# Mutating a minibinder against an anti-sigma factor antagonist

The target was an anti-sigma factor antagonist: MPLHIETGEEKTVVTIAGEMTIYTAAELKQALTPLLYRQQELELDLSQVSEMDSAGLQLLLAAKKTALQGGYPLHLVMHSHAVLDALELCQLATFFGDPTLIPHPDHA

The starting minibinder was: SKSKARAIAEKILLILLHLQYLDNLDEVIKGYAEFKKNFGAAFELLEEAAKEKGFSEEEYQRKKRLLERHYRIHEKSFQRLIDKFKKKQ

Predicted structure:
Amino acid sequence: MPLHIETGEEKTVVTIAGEMTIYTAAELKQALTPLLYRQQELELDLSQVSEMDSAGLQLLLAAKKTALQGGYPLHLVMHSHAVLDALELCQLATFFGDPTLIPHPDHA
Amino acid sequence: SKSKARAIAEKILLILLHLQYLDNLDEVIKGYAEFKKNFGAAFELLEEAAKEKGFSEEEYQRKKRLLERHYRIHEKSFQRLIDKFKKKQ
Repeated sequence: MPLHIETGEEKTVVTIAGEMTIYTAAELKQALTPLLYRQQELELDLSQVSEMDSAGLQLLLAAKKTALQGGYPLHLVMHSHAVLDALELCQLATFFGDPTLIPHPDHA
Repeated sequence: SKSKARAIAEKILLILLHLQYLDNLDEVIKGYAEFKKNFGAAFELLEEAAKEKGFSEEEYQRKKRLLERHYRIHEKSFQRLIDKFKKKQ
């Protein structure tokens, strides 16, 4: 799985490349889980994400919720076109349903 | 309102935000069938909402293309996952 990880003293930067989809979700979760348990500021650089579907969005939501519960910041930075397109799908879902179920991107 | 349209909207949200860690072929096939059913409902709901809310033609086409694009992304990903698990058999 194409994760590039740069661990510093105060934060970890993870660059995700390739797809964030139902096909890759299990591998992504396995790779991200140890980073979430470090309880250190985490940046997810999404600039190289080539495709994203609802499984990818839900993975980001789960990661954000875990960070909130752990009391450390998780930031989503440098969105790709694929990520922005997926976030637009969330807005369509909000139009039809309950907005409390839709993730809020940090700076989308 | 919390009518029939609300129930369909909730199904769309489930497909869009449902996190499934699919560990075997049976779960993948079941998830794929549910995905197709719920996206079909999403297209019907978009059509109904366009009639009720008076979307401009441009706005309707933009939302329709968004749904079509994500249907293809999900379909491709599910097919690849099905093929992956079949090779393990």

All structures and binding effects described here were computed predictions rather than measurements.

## L16M+Y21F+R80K

L16M+Y21F+R80K was predicted to boost binding and became the template, the design on which further mutations were made. In binder helix 1, L16 had only grazed target S54, whereas the longer, more flexible methionine lay against S54 and C90. Loop residue 21 lost its hydroxyl, kept target K29 and added A26. In helix 3, K80 preserved the arginine's salt bridge to target E19 and its contact with Y23. Binder L46 eased away from target F96. The added packing may have helped, but no mutation was tested alone.

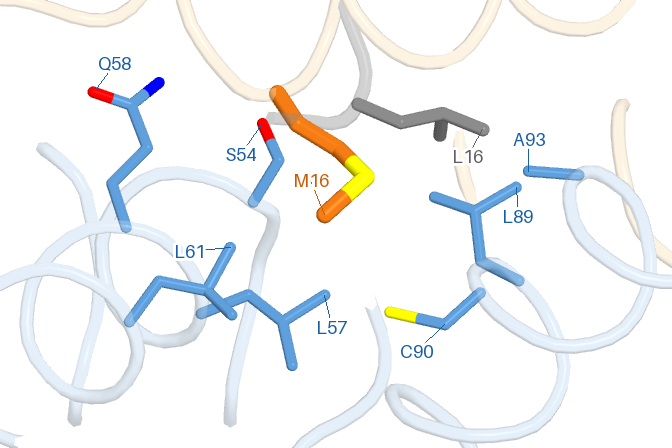
L16M beside target S54, L89 and C90, with the old side chain gray, the new one orange and target residues blue. The close-ups each come from a single predicted structure, whose polar contacts are dashed; the text goes by what most predictions agree on, which may be fewer bonds.

## L13I+L17G+L46T

Predicted binding was essentially unchanged by L13I+L17G+L46T, so the template stayed. Isoleucine at binder position 13 met target L101 as leucine had, and loop position 17 skimmed target Q58 with or without a side chain. In helix 2, T46 gave up a marginal contact with target F96, which gained a main-chain hydrogen bond to binder R6. The leucines at 17 and 46 apparently contributed little in this pose.

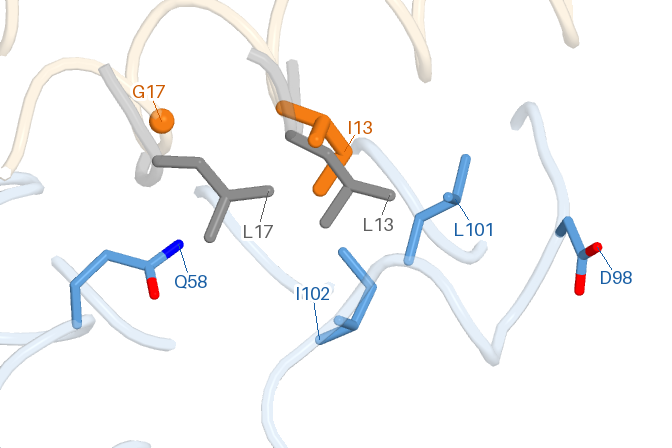
L13I and L17G near target Q58, D98, L101 and I102.

## S77A

S77A was predicted to diminish binding sharply and was dropped. The serine, in binder helix 3, had hydrogen-bonded to target D53, and with alanine no reliable complex could be modelled. A hydroxyl is a good partner for a carboxylate, so losing it plausibly removed an anchor for this helix.

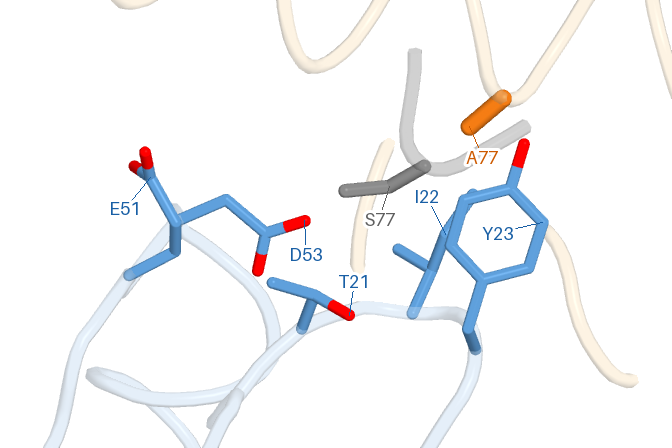
S77A with target I22, Y23, E51 and D53.

## A9P+L19E+F21L

The variant A9P+L19E+F21L greatly diminished predicted binding and was set aside. In the template, binder A9 had lightly touched target A93 and F96, binder L19 had brushed target I22, A55 and Q58, and binder F21 had rested on target A26 and K29. The variant could not be placed with confidence. Proline may have disrupted helix 1, glutamate may have brought charge to a largely nonpolar patch, or leucine may have replaced the ring poorly.

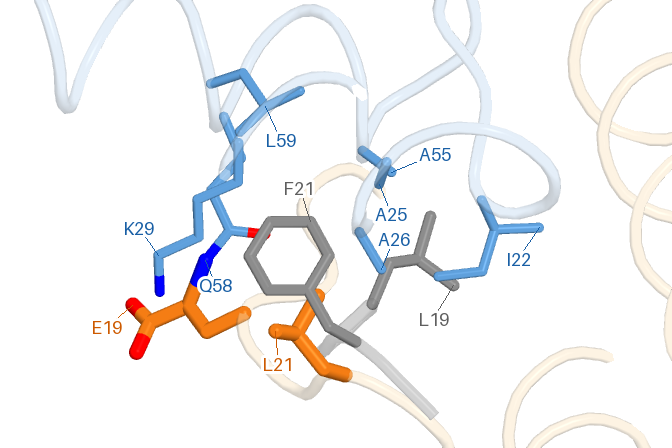
F21L and L19E near target I22, A26, K29, A55 and Q58.

## A5P

A5P left computed binding about where it was and was not kept. Proline sat against target F96 just as alanine had, and binder L81 picked up target I22. Proline is often tolerated near the start of a helix, where its missing amide hydrogen matters less, which may have spared helix 1.

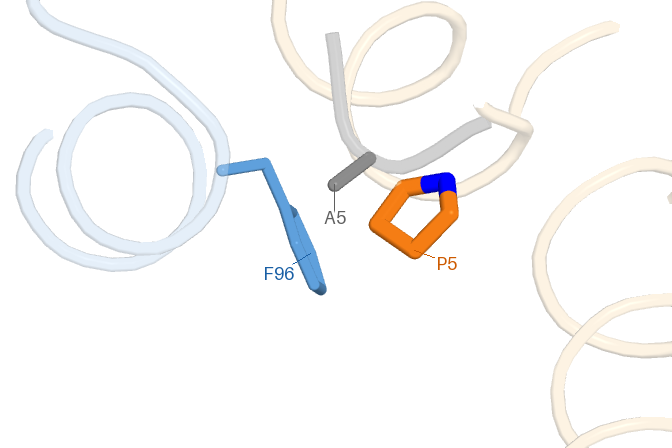
A5P beside target F96, with the old binder superimposed on the new pose.

## M16Q+L19K+E59S

Together, M16Q+L19K+E59S were predicted to diminish binding severely, and the template stood. Binder M16 had leaned on target S54 and C90, binder L19 had lain loosely by target I22, A55 and Q58, and binder E59, in helix 3, had no lasting partner. No dependable pose emerged. Making two hydrophobic interface residues polar or charged seemed the likeliest cause, though the effects could not be separated.

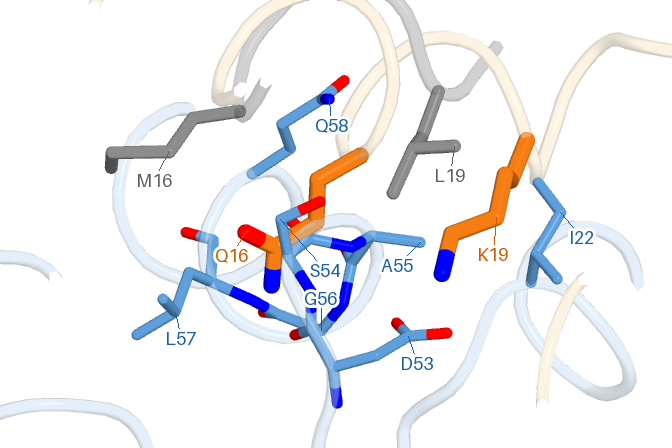
M16Q and L19K superimposed on the template's pose, near target I22, S54, A55 and Q58.

## R6S+L46I+L67P

Modelled binding was also much diminished by R6S+L46I+L67P, which was discarded. Binder R6 and L46 had made only glancing contact with target F96, while binder L67 had nestled against target L92. The variant had no convincing placement. L67P was the natural suspect, since it both removed a packing side chain and put a helix breaker within helix 3, but it was not tested alone.

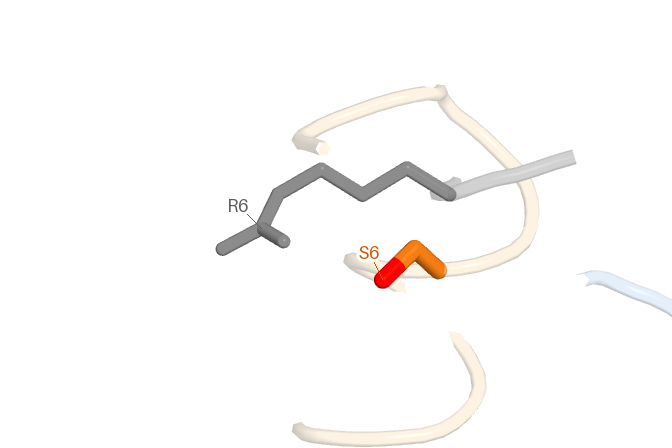
R6S superimposed on the template's pose, with no target residue near enough to draw.

## M16S+Q20R+R62E

M16S+Q20R+R62E was predicted to boost binding greatly and became the new template. Where methionine had spanned target S54 and C90, binder S16 tucked against S54 and A55, hydrogen-bonding to S54 and to the A55 backbone. Loop residue 20 lost its faint contact with target I22, and the charge reversal at 62, in helix 3, broke the salt bridge to target E88.

The binder also shifted. Its A9 and I12 settled onto target C90 and its L13 onto target L57, while its F55 and K63 left target F95, with K63 also leaving target L92. The small serine may have let helix 1 approach more closely, although this variant alone could not assign the credit.

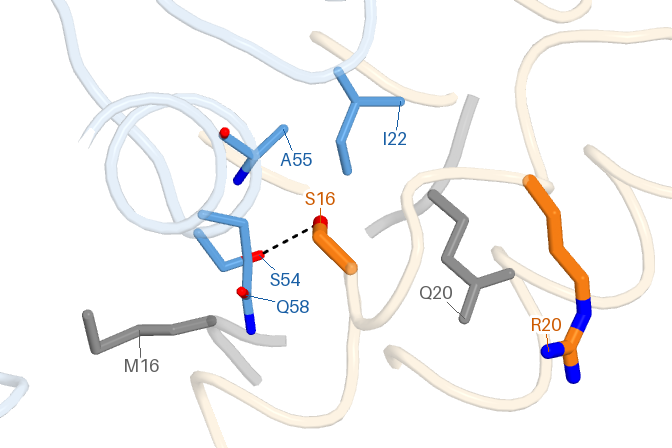
M16S and Q20R near target I22, S54, A55 and Q58, with the old binder superimposed on the new pose.

## K2L+L13F+S77A

With K2L+L13F+S77A, predicted binding diminished steeply, and none of the three was kept. Binder K2 had no stable partner, and S77 by now only skirted target D53 and its neighbors. Binder L13, however, had fitted among target L57, C90 and L92, with a backbone hydrogen bond to Q58. No trustworthy complex was obtained, so the bulkier ring and the missing hydroxyl both remained possible causes.

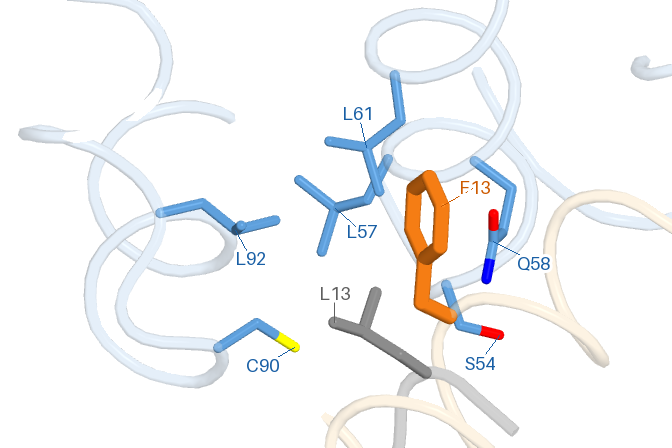
L13F superimposed on the template's pose, among target L57, Q58, C90 and L92.

## F78Y

F78Y was predicted to diminish binding heavily and was rejected. Either ring, projecting from binder helix 3, lay against target I22. Elsewhere, binder H70 gained contact with target D53 and hydrogen bonds to S54, while binder L19 left target A55 and binder K76 lost its salt bridge to target E51. The added hydroxyl may have been awkward in nonpolar surroundings, but these mixed changes did not explain so large a loss.

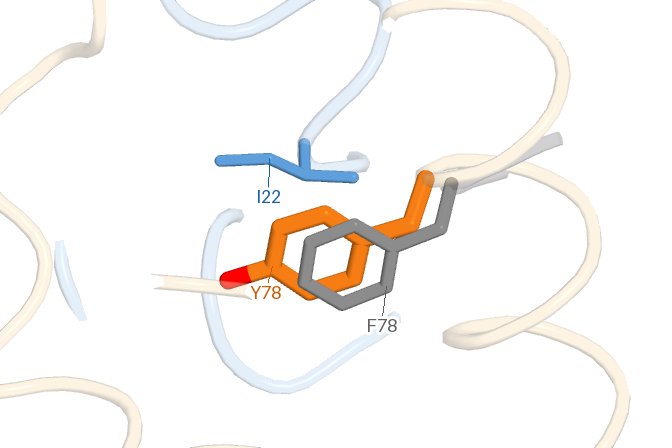
F78Y next to target I22.

## A7P

A7P strongly diminished computed binding, leaving the template in place. Neither residue engaged the target directly, yet binder L13 lost target L92 and its hydrogen bond to Q58, and binder S16 lost its hydrogen bond to target S54. Lying deeper in helix 1 than position 5, this proline probably distorted a segment that now carried much of the interface.

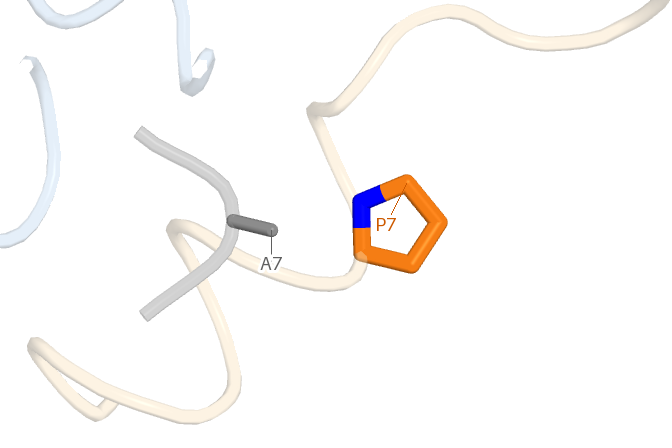
A7P, with the old binder superimposed on the new pose and no target residue near enough to draw.

## E10I

Binding was predicted to diminish markedly with E10I, which was not retained. Position 10 had no persistent target contact before or after, but binder I12 came off target C90 and binder S16 no longer sat snugly against target S54 and A55. A new hydrogen bond from binder H70 to target D85 did not compensate. The effect looked indirect, perhaps because a β-branched hydrophobic residue suited this part of helix 1 less well than glutamate.

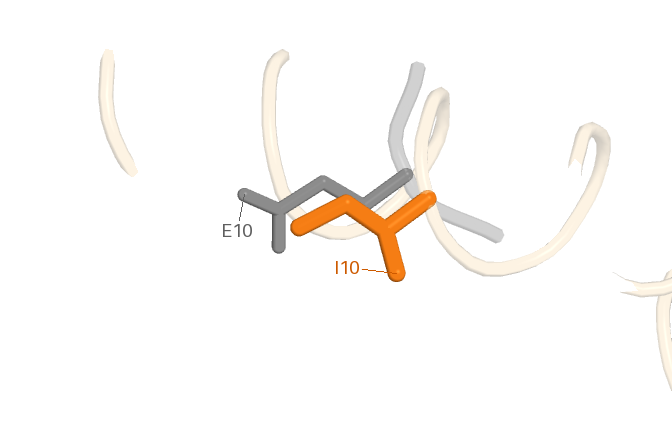
E10I, with no target residue close enough to show.

## L13K

L13K diminished predicted binding by a wide margin and was dropped. Leucine had occupied the hydrophobic patch of target L57, C90 and L92, whereas lysine found no regular partner. The binder moved, taking its A9 and I12 off target C90 and breaking the hydrogen bond from its S16 to target S54. The cost of burying a charge probably kept lysine out of the patch.

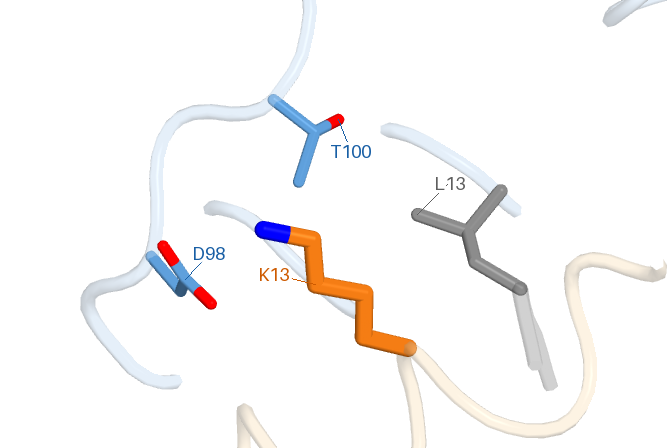
L13K near target D98 and T100, with the old binder superimposed on the new pose.

## L13F

On its own, L13F was still predicted to diminish binding greatly, and leucine stayed. The ring kept target C90 and reached A93, but the contacts with target L57, L92 and Q58 were lost. Binder A9 left target C90 and binder S16 lost its hydrogen bonds, although binder I73 gained target D53. Hydrophobicity alone was apparently insufficient, and the site seemed to need leucine's size and shape.

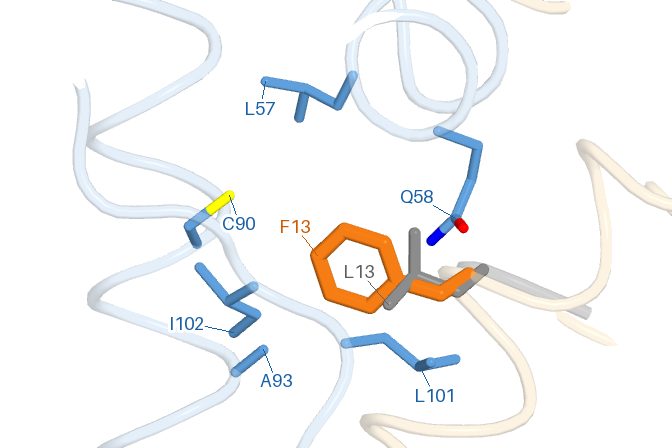
L13F near target L57, Q58, C90 and A93, with the old binder superimposed on the new pose.

## S16L

Restoring the original leucine with S16L sharply diminished modelled binding, so serine was retained. Leucine could not reproduce the hydroxyl's hydrogen bonding and merely brushed target S54 and L89. In the altered pose, binder A9 and I12 left target C90 and binder L13 left target L57, while binder F21 and H70 found target K29 and D85, respectively. This supported the idea that a small hydrogen-bonding residue at 16 seated helix 1.

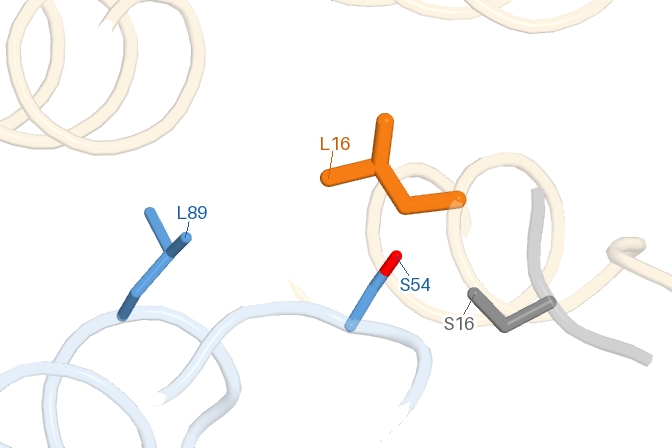
S16L beside target S54 and L89, with the old binder superimposed on the new pose.

## E62R

Restoring the original arginine with E62R was predicted to boost binding, and the mutation was kept. Binder E62 had no settled partner, whereas R62 re-formed the salt bridge with target E88, presenting a positive charge to an acidic stretch of helix. The earlier triple mutation had therefore probably succeeded in spite of R62E.

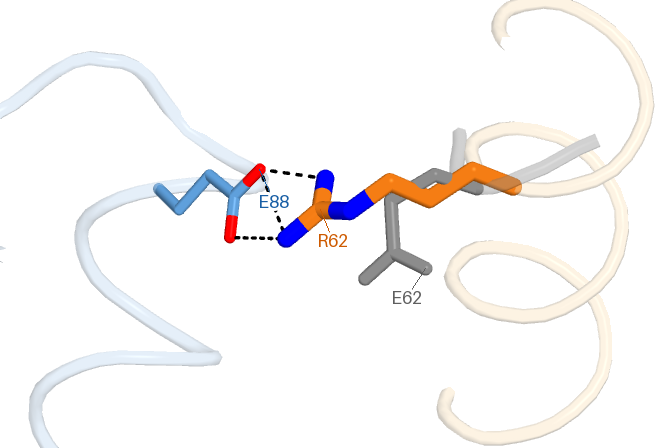
E62R beside target E88.

## The final design

The E62R variant was the best overall, with far stronger predicted binding than the start, from which it differed by L16S+Q20R+Y21F+R80K.

Its sequence was: SKSKARAIAEKILLISLHLRFLDNLDEVIKGYAEFKKNFGAAFELLEEAAKEKGFSEEEYQRKKRLLERHYRIHEKSFQKLIDKFKKKQ

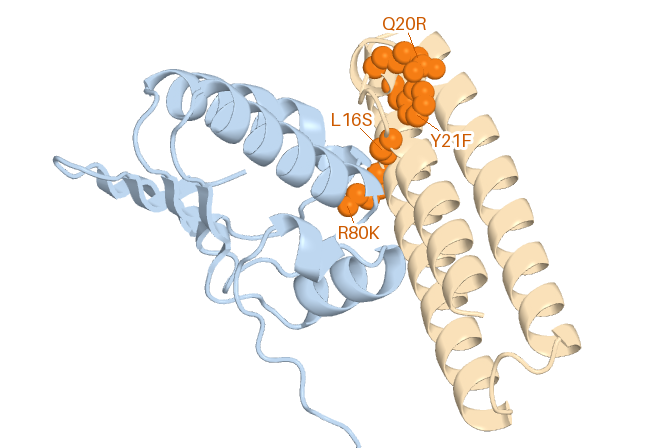
The whole final complex, with the target pale blue, the binder pale orange and side chains that differ from the start as orange spheres.

## What this target wanted from a binder

The predictions favored a closely seated helix 1, with compact or aliphatic residues at 9 and 12 against target C90, leucine at 13 among target L57, C90 and L92, and serine at 16 hydrogen-bonding to target S54 and A55. In the following loop, binder L19 covered target A55, Q58 and L59, and binder L22 covered target I22, A25 and A26.

Along helix 3, they favored positive charges opposite acidic residues, pairing binder R62, R69 and K80 with target E88, D85 and E19, respectively, though only R62 was tested singly. Binder L66, L67 and H70 gathered around target L89, binder H74 hydrogen-bonded to target S54, and the binder's hydrophobic F78 and L81 met target I22.

The predictions disfavored lysine or phenylalanine at 13, leucine at 16, glutamate at 62, tyrosine at 78 and, at least in the earlier pose, loss of the hydroxyl at 77. They also argued against proline at 7 and isoleucine at 10, where residues outside the interface appeared to keep helix 1 in position.